Researcher: The target is a YbaB/EbfC family DNA-binding protein from Nocardiaceae, and the site lies where a strand runs alongside helices.

Target sequence: MAVSFEDPGQAADQLANWAEDLQRKAQRYQGLHGRMAGLTVTETSDDNRVTVTVDNTGVPTDIRLAEQTRGMDPSAVAAELMSCLRKAQATLRREVTSMVQDTVGDDDAGAAIINQYAERFPNPEEAQEDSDKPKGPVDEDEYYRRDSWLQ

Starting nanobody: EVQLQASGGGLVQAGGSLRLSCAASGRTENIYVTAWFRQAPGKEREFVTAIRWSDGSTSYTDSVKGRFTISRDNAKNTVYLEMNSLKPEDTAVYYCATSGTVISPGNPGEEAYDYWGQGTQVTVSS

Computed backbone of the complex, before any changes:
């Protein structure tokens, strides 16, 4: 914004207003950063057999198995755990989207954050749709970067 | 750091209605889910209903579905429980609780809730 200096008192008022607006914007983003950094998500499978907690980066920090899992095949438990983890990551994505929109509205920096989470944590239906396609190289770091870090 | 004040309880005849309030104060920016629990005399505290603040999604225990409605007022940092068609078995102390983490509204474990109100008595006479 260009500032006009036709009157020294008016120019000082315009600079003060501009500084206050910048400070308010900075405070909103600082608040958003704090809320995102503390965000954790806990999801539970449909039967309450598996519970997964992820941090704001989508990393699992807690996994609980209920007594009902004692009679399940280990592969079935693992599958339910992975499904629950993907649900938790999808919920994290939704919560970040809501948090950004509520805190900073529809600006370009907010949209970039939302898009980063959307690319890192596709919803379970998107991941399932890709299961029929041939996979590329099995380099875990390359696969993870493509899905999580480069966005 | 979050304080919860539950209110609105009282004595009511079966078939009547009450509205409970849970007002939050302090560091309310990190409240993600608010729930109502209830404890009848001599029984364990049980989950009633919860609401997620971000999207308004709700869950209800089966015995209150269709009769109770949870809602939120973000401007007042307050959650309401509208109880209709009250029955004598609804008699209990009703507690509100909040989670500082995002949990499923259908996850009723008490350890998921960080802050608890003092409770408000609801008594439903025959």
């Amino acid at each position: 914004m260009a500032v006009s200096f036709e009157d020294p008192g008016q120019a000082a008022d315009q600079l003060a207003n501009w500084a206050e607006d910048l400070q308010r914007k900075a405070q909103r983003y600082q608040g958003l950063h704090g809320r995102m950094a503390g965000l954790t998500v806990t999801e539970t499978s449909d039967d309450n057999r598996v519970t997964v907690t992820v941090d704001n980066t989508g990393v699992p920090t807690d996994i609980r198995l209920a007594e009902q899992t004692r009679g399940m095949d280990p592969s079935a438990v693992a599958a339910e755990l992975m499904s629950c983890l993907r649900k938790a990551q999808a919920t994290l994505r939704r919560e970040v989207t809501s948090m950004v929109q509520d805190t900073v509205g529809d600006d370009d920096a907010g949209a970039a954050i939302i898009n980063q989470y959307a690319e890192r944590f596709p919803n379970p239906e998107e991941a399932q749709e890709d299961s029929d396609k041939p996979k590329g190289p099995v380099d875990e770091d390359e696969y993870y970067r493509r899905d999580s870090w480069l966005q | 750091e979050v304080q919860l004040q539950a209110s609105g309880g009282g004595l009511v005849q079966a078939g009547g209605s009450l509205r409970l309030s849970c007002a939050a104060s302090g560091r309310t920016e990190n409240i993600y889910v608010t729930a109502w629990f209830r404890q009848a005399p001599g029984k364990e505290r049980e989950f009633v209903t919860a609401i997620r603040w971000s999207d308004g999604s709700t869950s209800y225990t089966d015995s209150v579905k269709g009769r109770f409605t949870i809602s939120r007022d973000n401007a007042k940092n307050t959650v309401y429980l509208e109880m209709n068609s009250l029955k004598p078995e609804d008699t209990a102390v009703y507690y509100c609780a909040t989670s500082g983490t995002v949990i499923s509204p259908g996850n009723p474990g008490e350890e998921a809730y960080d802050y608890w109100g003092q409770g408000t008595q609801v008594t439903v006479s025959s």

Numbering each chain sequentially, how do the two meet?

Modeller: All structures and effects on binding here are computed, not measured. In the binder's CDR3, Val102 makes backbone hydrogen bonds with target Thr40 and Thr42 and rests against Val41 and Glu95. In CDR1, Tyr32 lies on target Leu39 and Met99. In CDR2, Ser54 hydrogen-bonds to target Glu95, while Arg52 forms a salt bridge with it, close to the like charge of target Arg94.

Researcher: The first trial combines E29V, T101Q and G106R. Binder Glu29 and Thr101 graze target Arg35 and Thr40 respectively, and Gly106 has no stable contact.

Modeller: The set is predicted to be beneficial and becomes the current lead. The Val29 backbone hydrogen-bonds to target Arg35, Gln101 still grazes target Thr40, and Arg106 forms a salt bridge with target Asp46, though near positive Lys87. The new polar contacts may explain the gain, but no mutation can be credited alone.

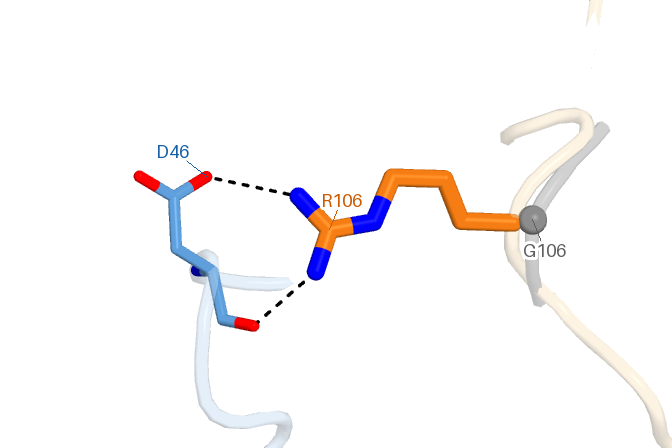
G106R beside target Asp46, with the old residue gray, the new one orange and the target blue. Throughout, dashed lines are the polar contacts of just the one model drawn; a bond that most other predictions lack is treated as absent in the text.

Researcher: What about R52I, S54T and I103L? In the current lead, Arg52 pairs with target Glu43, Ser54 bonds to target Glu95, and Ile103 brushes target Thr42.

Modeller: This is a far poorer predicted binder, with no reliable placement on the target. Two new beta-branched side chains might fit CDR2 badly, but the three effects cannot be separated.

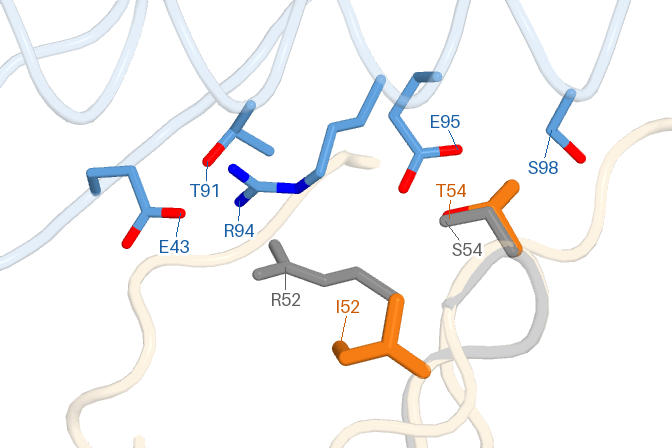
R52I and S54T overlaid on the earlier pose, with target Glu43, Arg94 and Glu95.

Researcher: And V29D, where the valine's backbone bonds to target Arg35?

Modeller: It is predicted to be neutral, so valine stays. Asp29 keeps the bond and leans against target Arg35 as the pose shifts. A complementary charge apparently adds little here.

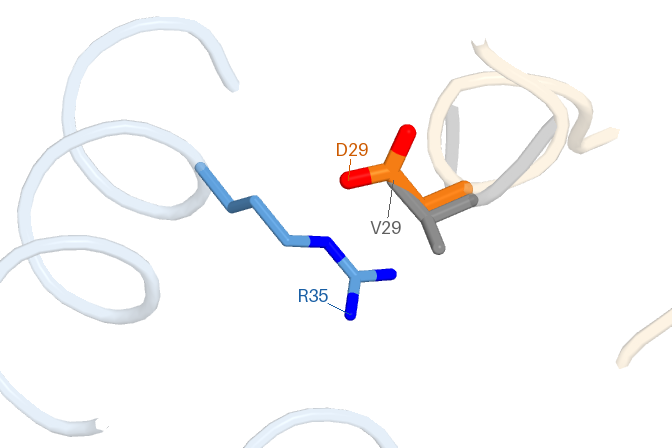
V29D beside target Arg35, with the old binder overlaid on the new pose.

Researcher: What does I103P do? Ile103 only brushes target Thr42.

Modeller: It is expected to hurt greatly, and no dependable pose emerges. Proline restricts the backbone and removes an amide hydrogen, so it probably distorts the CDR3 segment that pairs with the target strand.

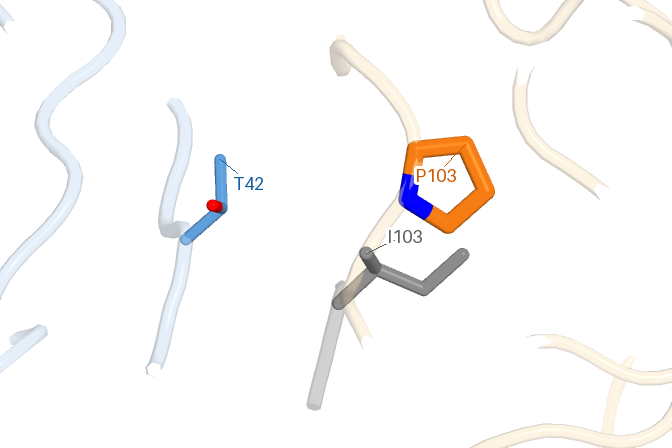
I103P overlaid on the earlier pose, beside target Thr42.

Researcher: Consider V29T, Y32K and R52I. Val29 bonds to target Arg35, Tyr32 covers target Leu39 and Met99, and Arg52 pairs with target Glu43.

Modeller: Together they are predicted to be very harmful, leaving the binder's position uncertain. Putting a charged lysine against a hydrophobic patch is a plausible cause, though either other mutation could contribute.

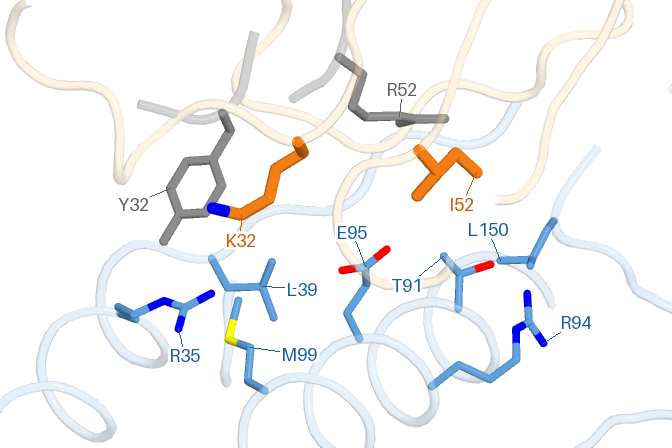
Y32K and R52I near target Leu39, Arg94, Glu95 and Met99.

Researcher: How about Y32L, R52Y and V102L? Tyr32 and Arg52 have those same partners, and Val102 sits against target Val41 and Glu95, its backbone bonded to Thr42.

Modeller: The combination is predicted to be strongly deleterious, again without a trustworthy pose. Both leucines preserve hydrophobic character, so shape may matter, but the blame cannot be assigned to one position.

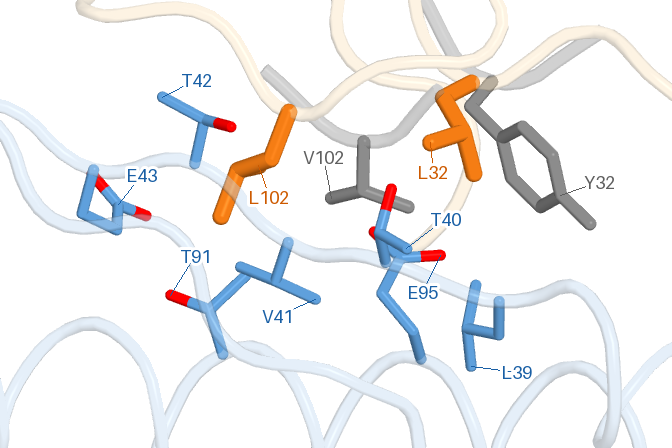
V102L and Y32L overlaid on the earlier pose, near target Leu39, Val41 and Glu95.

Researcher: And V102T alone, at that contact with target Val41 and Glu95?

Modeller: That gives a much poorer predicted binder, which cannot be placed with confidence. Threonine is nearly valine's shape but swaps a methyl for a hydroxyl, which suggests that this spot needs a nonpolar side chain.

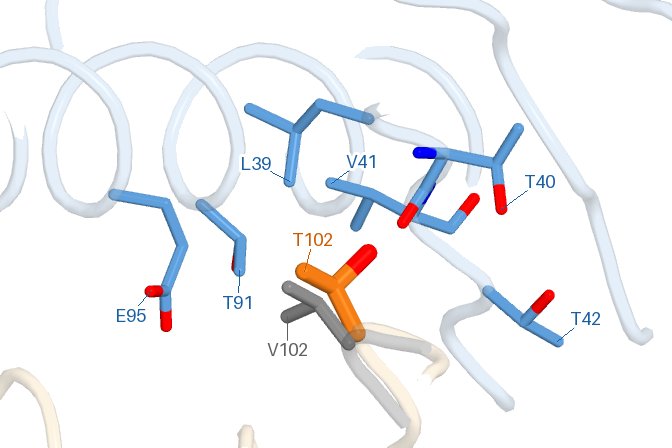
V102T overlaid on the earlier pose, among target Val41, Thr91 and Glu95.

Researcher: What happens with N30D? Asn30 lightly touches target Arg35.

Modeller: The mutation is predicted to be harmless but is not kept. Asp30 finds no lasting partner, the pose shifts, and Val29 loses its bond to target Arg35. That bond therefore seems dispensable.

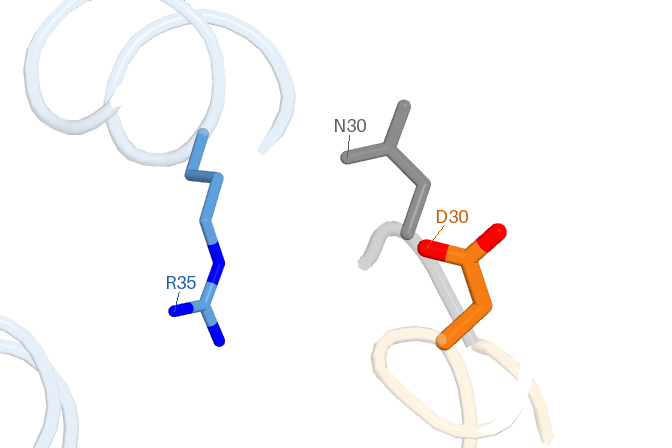
N30D near target Arg35.

Researcher: And N107I? Asn107, in CDR3, has no consistent contact with the target.

Modeller: This is a far better predicted binder and becomes the current lead. Ile107 settles onto target Thr42 and Thr44. Alternate residues of a strand face the same way, and these threonines' methyl groups probably offer a surface that isoleucine can bury.

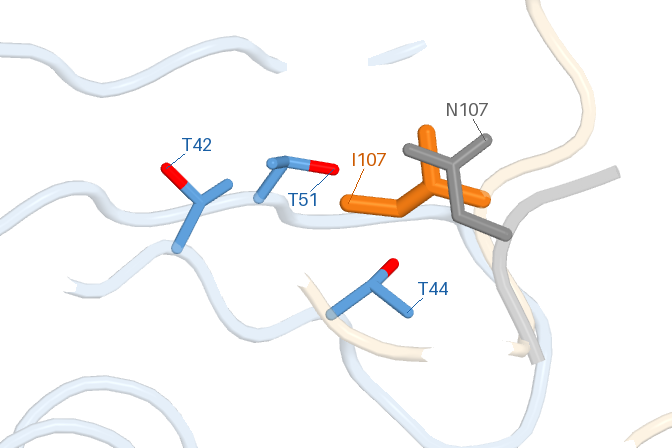
N107I with target Thr42, Thr44 and Thr51.

Researcher: What of Q101L? Gln101 just grazes target Thr40.

Modeller: It is expected to hurt badly. Leu101 makes no persistent contact. A polar side chain may suit this position, but losing so faint a contact does not explain the size of the drop.

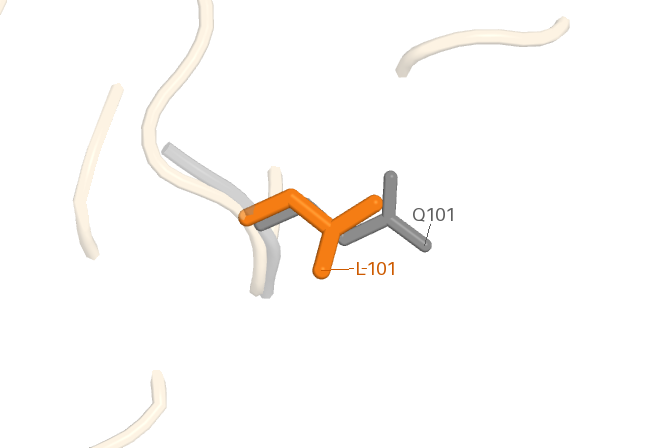
Q101L, with the old binder overlaid on the new pose and no target residue close enough to draw.

Researcher: How does R52H fare? Arg52 has its salt bridge to target Glu43 but sits near Arg94.

Modeller: The prediction is neutral, and the current lead stands. His52 only skims target Glu95, while Gln101 gains a hydrogen bond to the backbone of target Gly38. Losing the salt bridge may be offset by less repulsion from target Arg94.

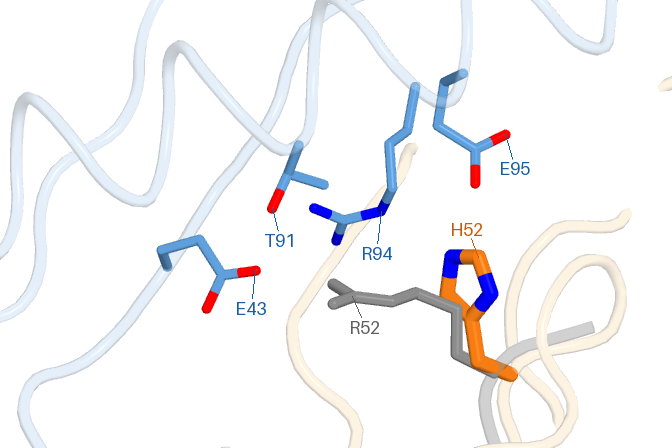
R52H among target Glu43, Thr91, Arg94 and Glu95.

Researcher: Take R52K with V102L. Arg52 pairs with target Glu43, and Val102 contacts target Val41 and Glu95 while bonding to the strand's backbone.

Modeller: The pair is predicted to be highly deleterious. Lys52 has no steady partner, while Leu102 keeps valine's contacts and also reaches target Thr91. The pose shifts: Tyr32 now meets target Glu95, and binder Val29 and Ser54 lose their hydrogen bonds. The larger leucine may displace the binder, although its effect is not isolated.

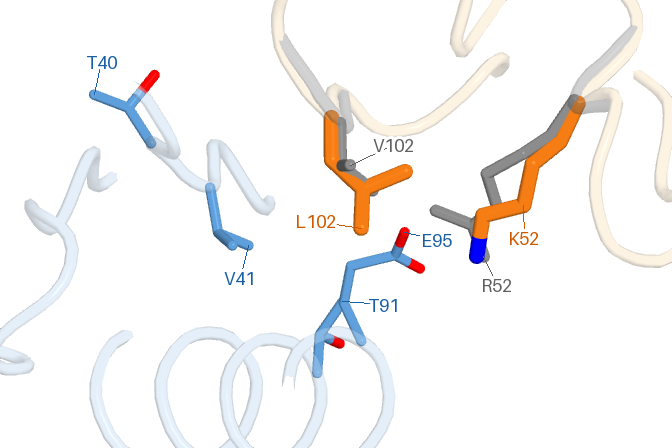
V102L and R52K near target Val41, Thr91 and Glu95, with the old binder overlaid on the new pose.

Researcher: What about R106S? Arg106 now lies on target Thr44 and Asp46, bonds to Asn48 and the backbones of Ser45 and Asp46, and remains near Lys87.

Modeller: It is predicted to be harmless, though arginine is retained. Ser106 keeps only a backbone hydrogen bond to target Asn48. Arginine's contacts may barely repay the cost of fixing a flexible side chain near a like charge.

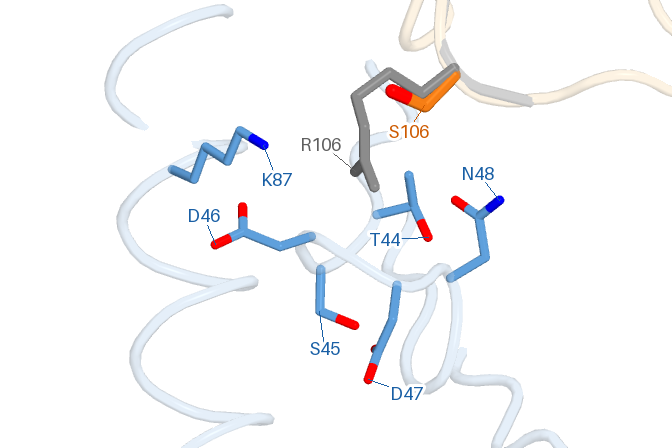
R106S beside target Thr44, Asp46, Asn48 and Lys87.

Researcher: And R52L with A112Y? Arg52 still lies by target Glu43 and Arg94, while Ala112 in CDR3 has no stable contact.

Modeller: These are expected to help, and both enter the current lead. Leu52 skims target Glu95, and Tyr112 rests on target Thr42 and hydrogen-bonds to Arg64. Elsewhere, Glu111 gains a salt bridge with target Arg64, Ile107 reaches target Glu43, and Gln101 bonds to the backbone of target Gly38. Broader CDR3 coverage and reduced repulsion could both contribute.

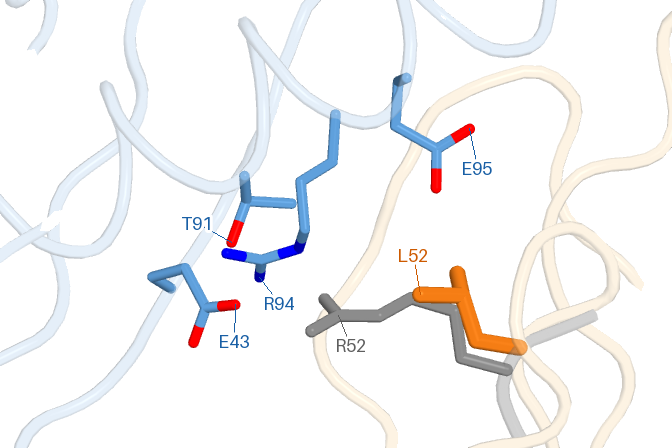
R52L among target Glu43, Thr91, Arg94 and Glu95.

Researcher: What do V102Y and I107S do? Val102 sits against target Val41 and Glu95, and Ile107 spans target Thr42 to Thr44.

Modeller: They make a much poorer predicted binder. Tyr102 keeps the backbone pairing and adds target Thr91, but Ser107 hardly reaches target Thr44. Tyr32 trades target Met99 for Glu95, Val29 loses its bond, and Arg106 exchanges a bond to target Ser45 for a salt bridge with Asp46. Crowding at binder position 102 and lost burial at 107 are both plausible causes.

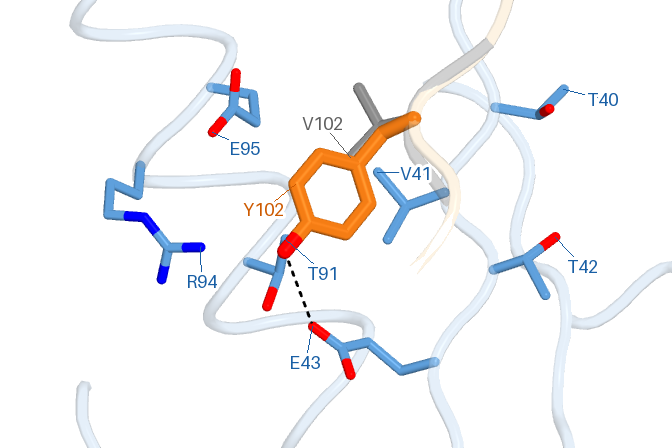
V102Y among target Val41, Thr91, Arg94 and Glu95.

Researcher: How about S54R, S104N and Y112D? Ser54 bonds to target Glu95, Ser104 pairs with the backbone of target Thr42 and touches Glu43, and Tyr112 contacts target Thr42 and Arg64.

Modeller: This set is predicted to be very harmful. Yet Arg54 and Asp112 form salt bridges with target Glu95 and Arg64 respectively, and Asn104 adds a hydrogen bond to target Glu43 and contact with Thr44. The tyrosine's packing and Val29's bond disappear. Perhaps the new charges cost more to desolvate than they return, but the contacts alone do not settle it.

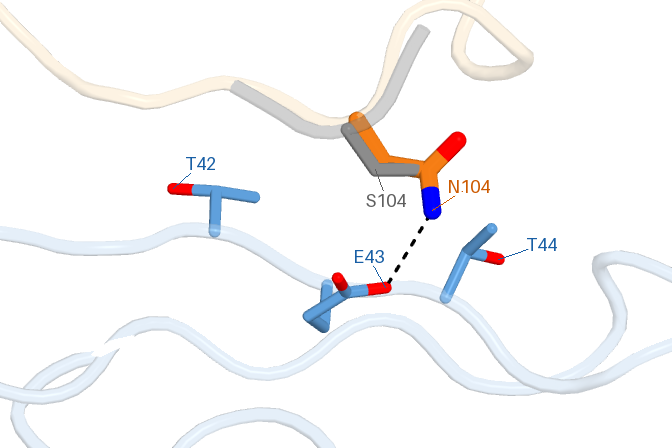
S104N beside target Thr42, Glu43 and Thr44.

Researcher: Which design comes out best overall?

Modeller: The one carrying E29V, R52L, T101Q, G106R, N107I and A112Y. It is a far better predicted binder than the start, with a confidently modelled interface.

Its sequence: EVQLQASGGGLVQAGGSLRLSCAASGRTVNIYVTAWFRQAPGKEREFVTAILWSDGSTSYTDSVKGRFTISRDNAKNTVYLEMNSLKPEDTAVYYCATSGQVISPRIPGEEYYDYWGQGTQVTVSS

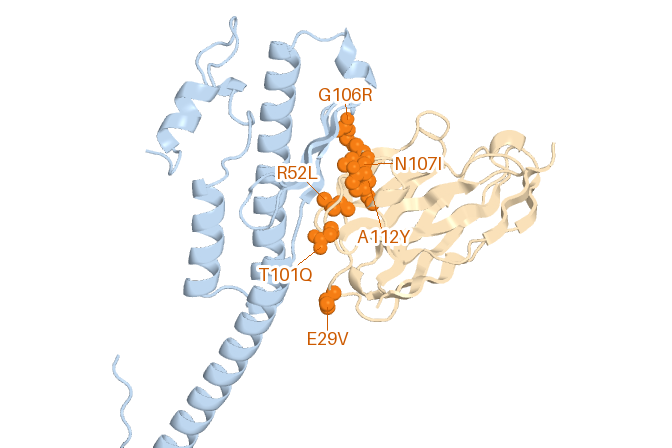
The final complex, with the target pale blue, the binder pale orange and the mutated side chains as orange spheres.

Researcher: So what does this target want from a binder?

Modeller: The predictions favor a CDR3 whose backbone, at Val102 and Ser104, pairs with the target strand around Thr40 and Thr42. On the binder, they favor small, nonpolar valine at 102, glutamine over leucine at 101, and hydrophobic isoleucine at 107, the clearest single gain. Tyr32 covers target Leu39 and Met99, Ser54 bonds to target Glu95, and Glu111 and Tyr112 engage target Arg64, though none of these is tested alone.

Binder positions 29, 30 and 106 tolerate the single substitutions tried, and 52 does not need a positive charge. The predictions argue against proline at 103, a polar side chain at 102 and, from combined mutations only, a larger residue at 102 or replacing either interface tyrosine. Extra salt bridges do not reliably improve predicted binding, which seems to depend more on close nonpolar fit along the paired strand.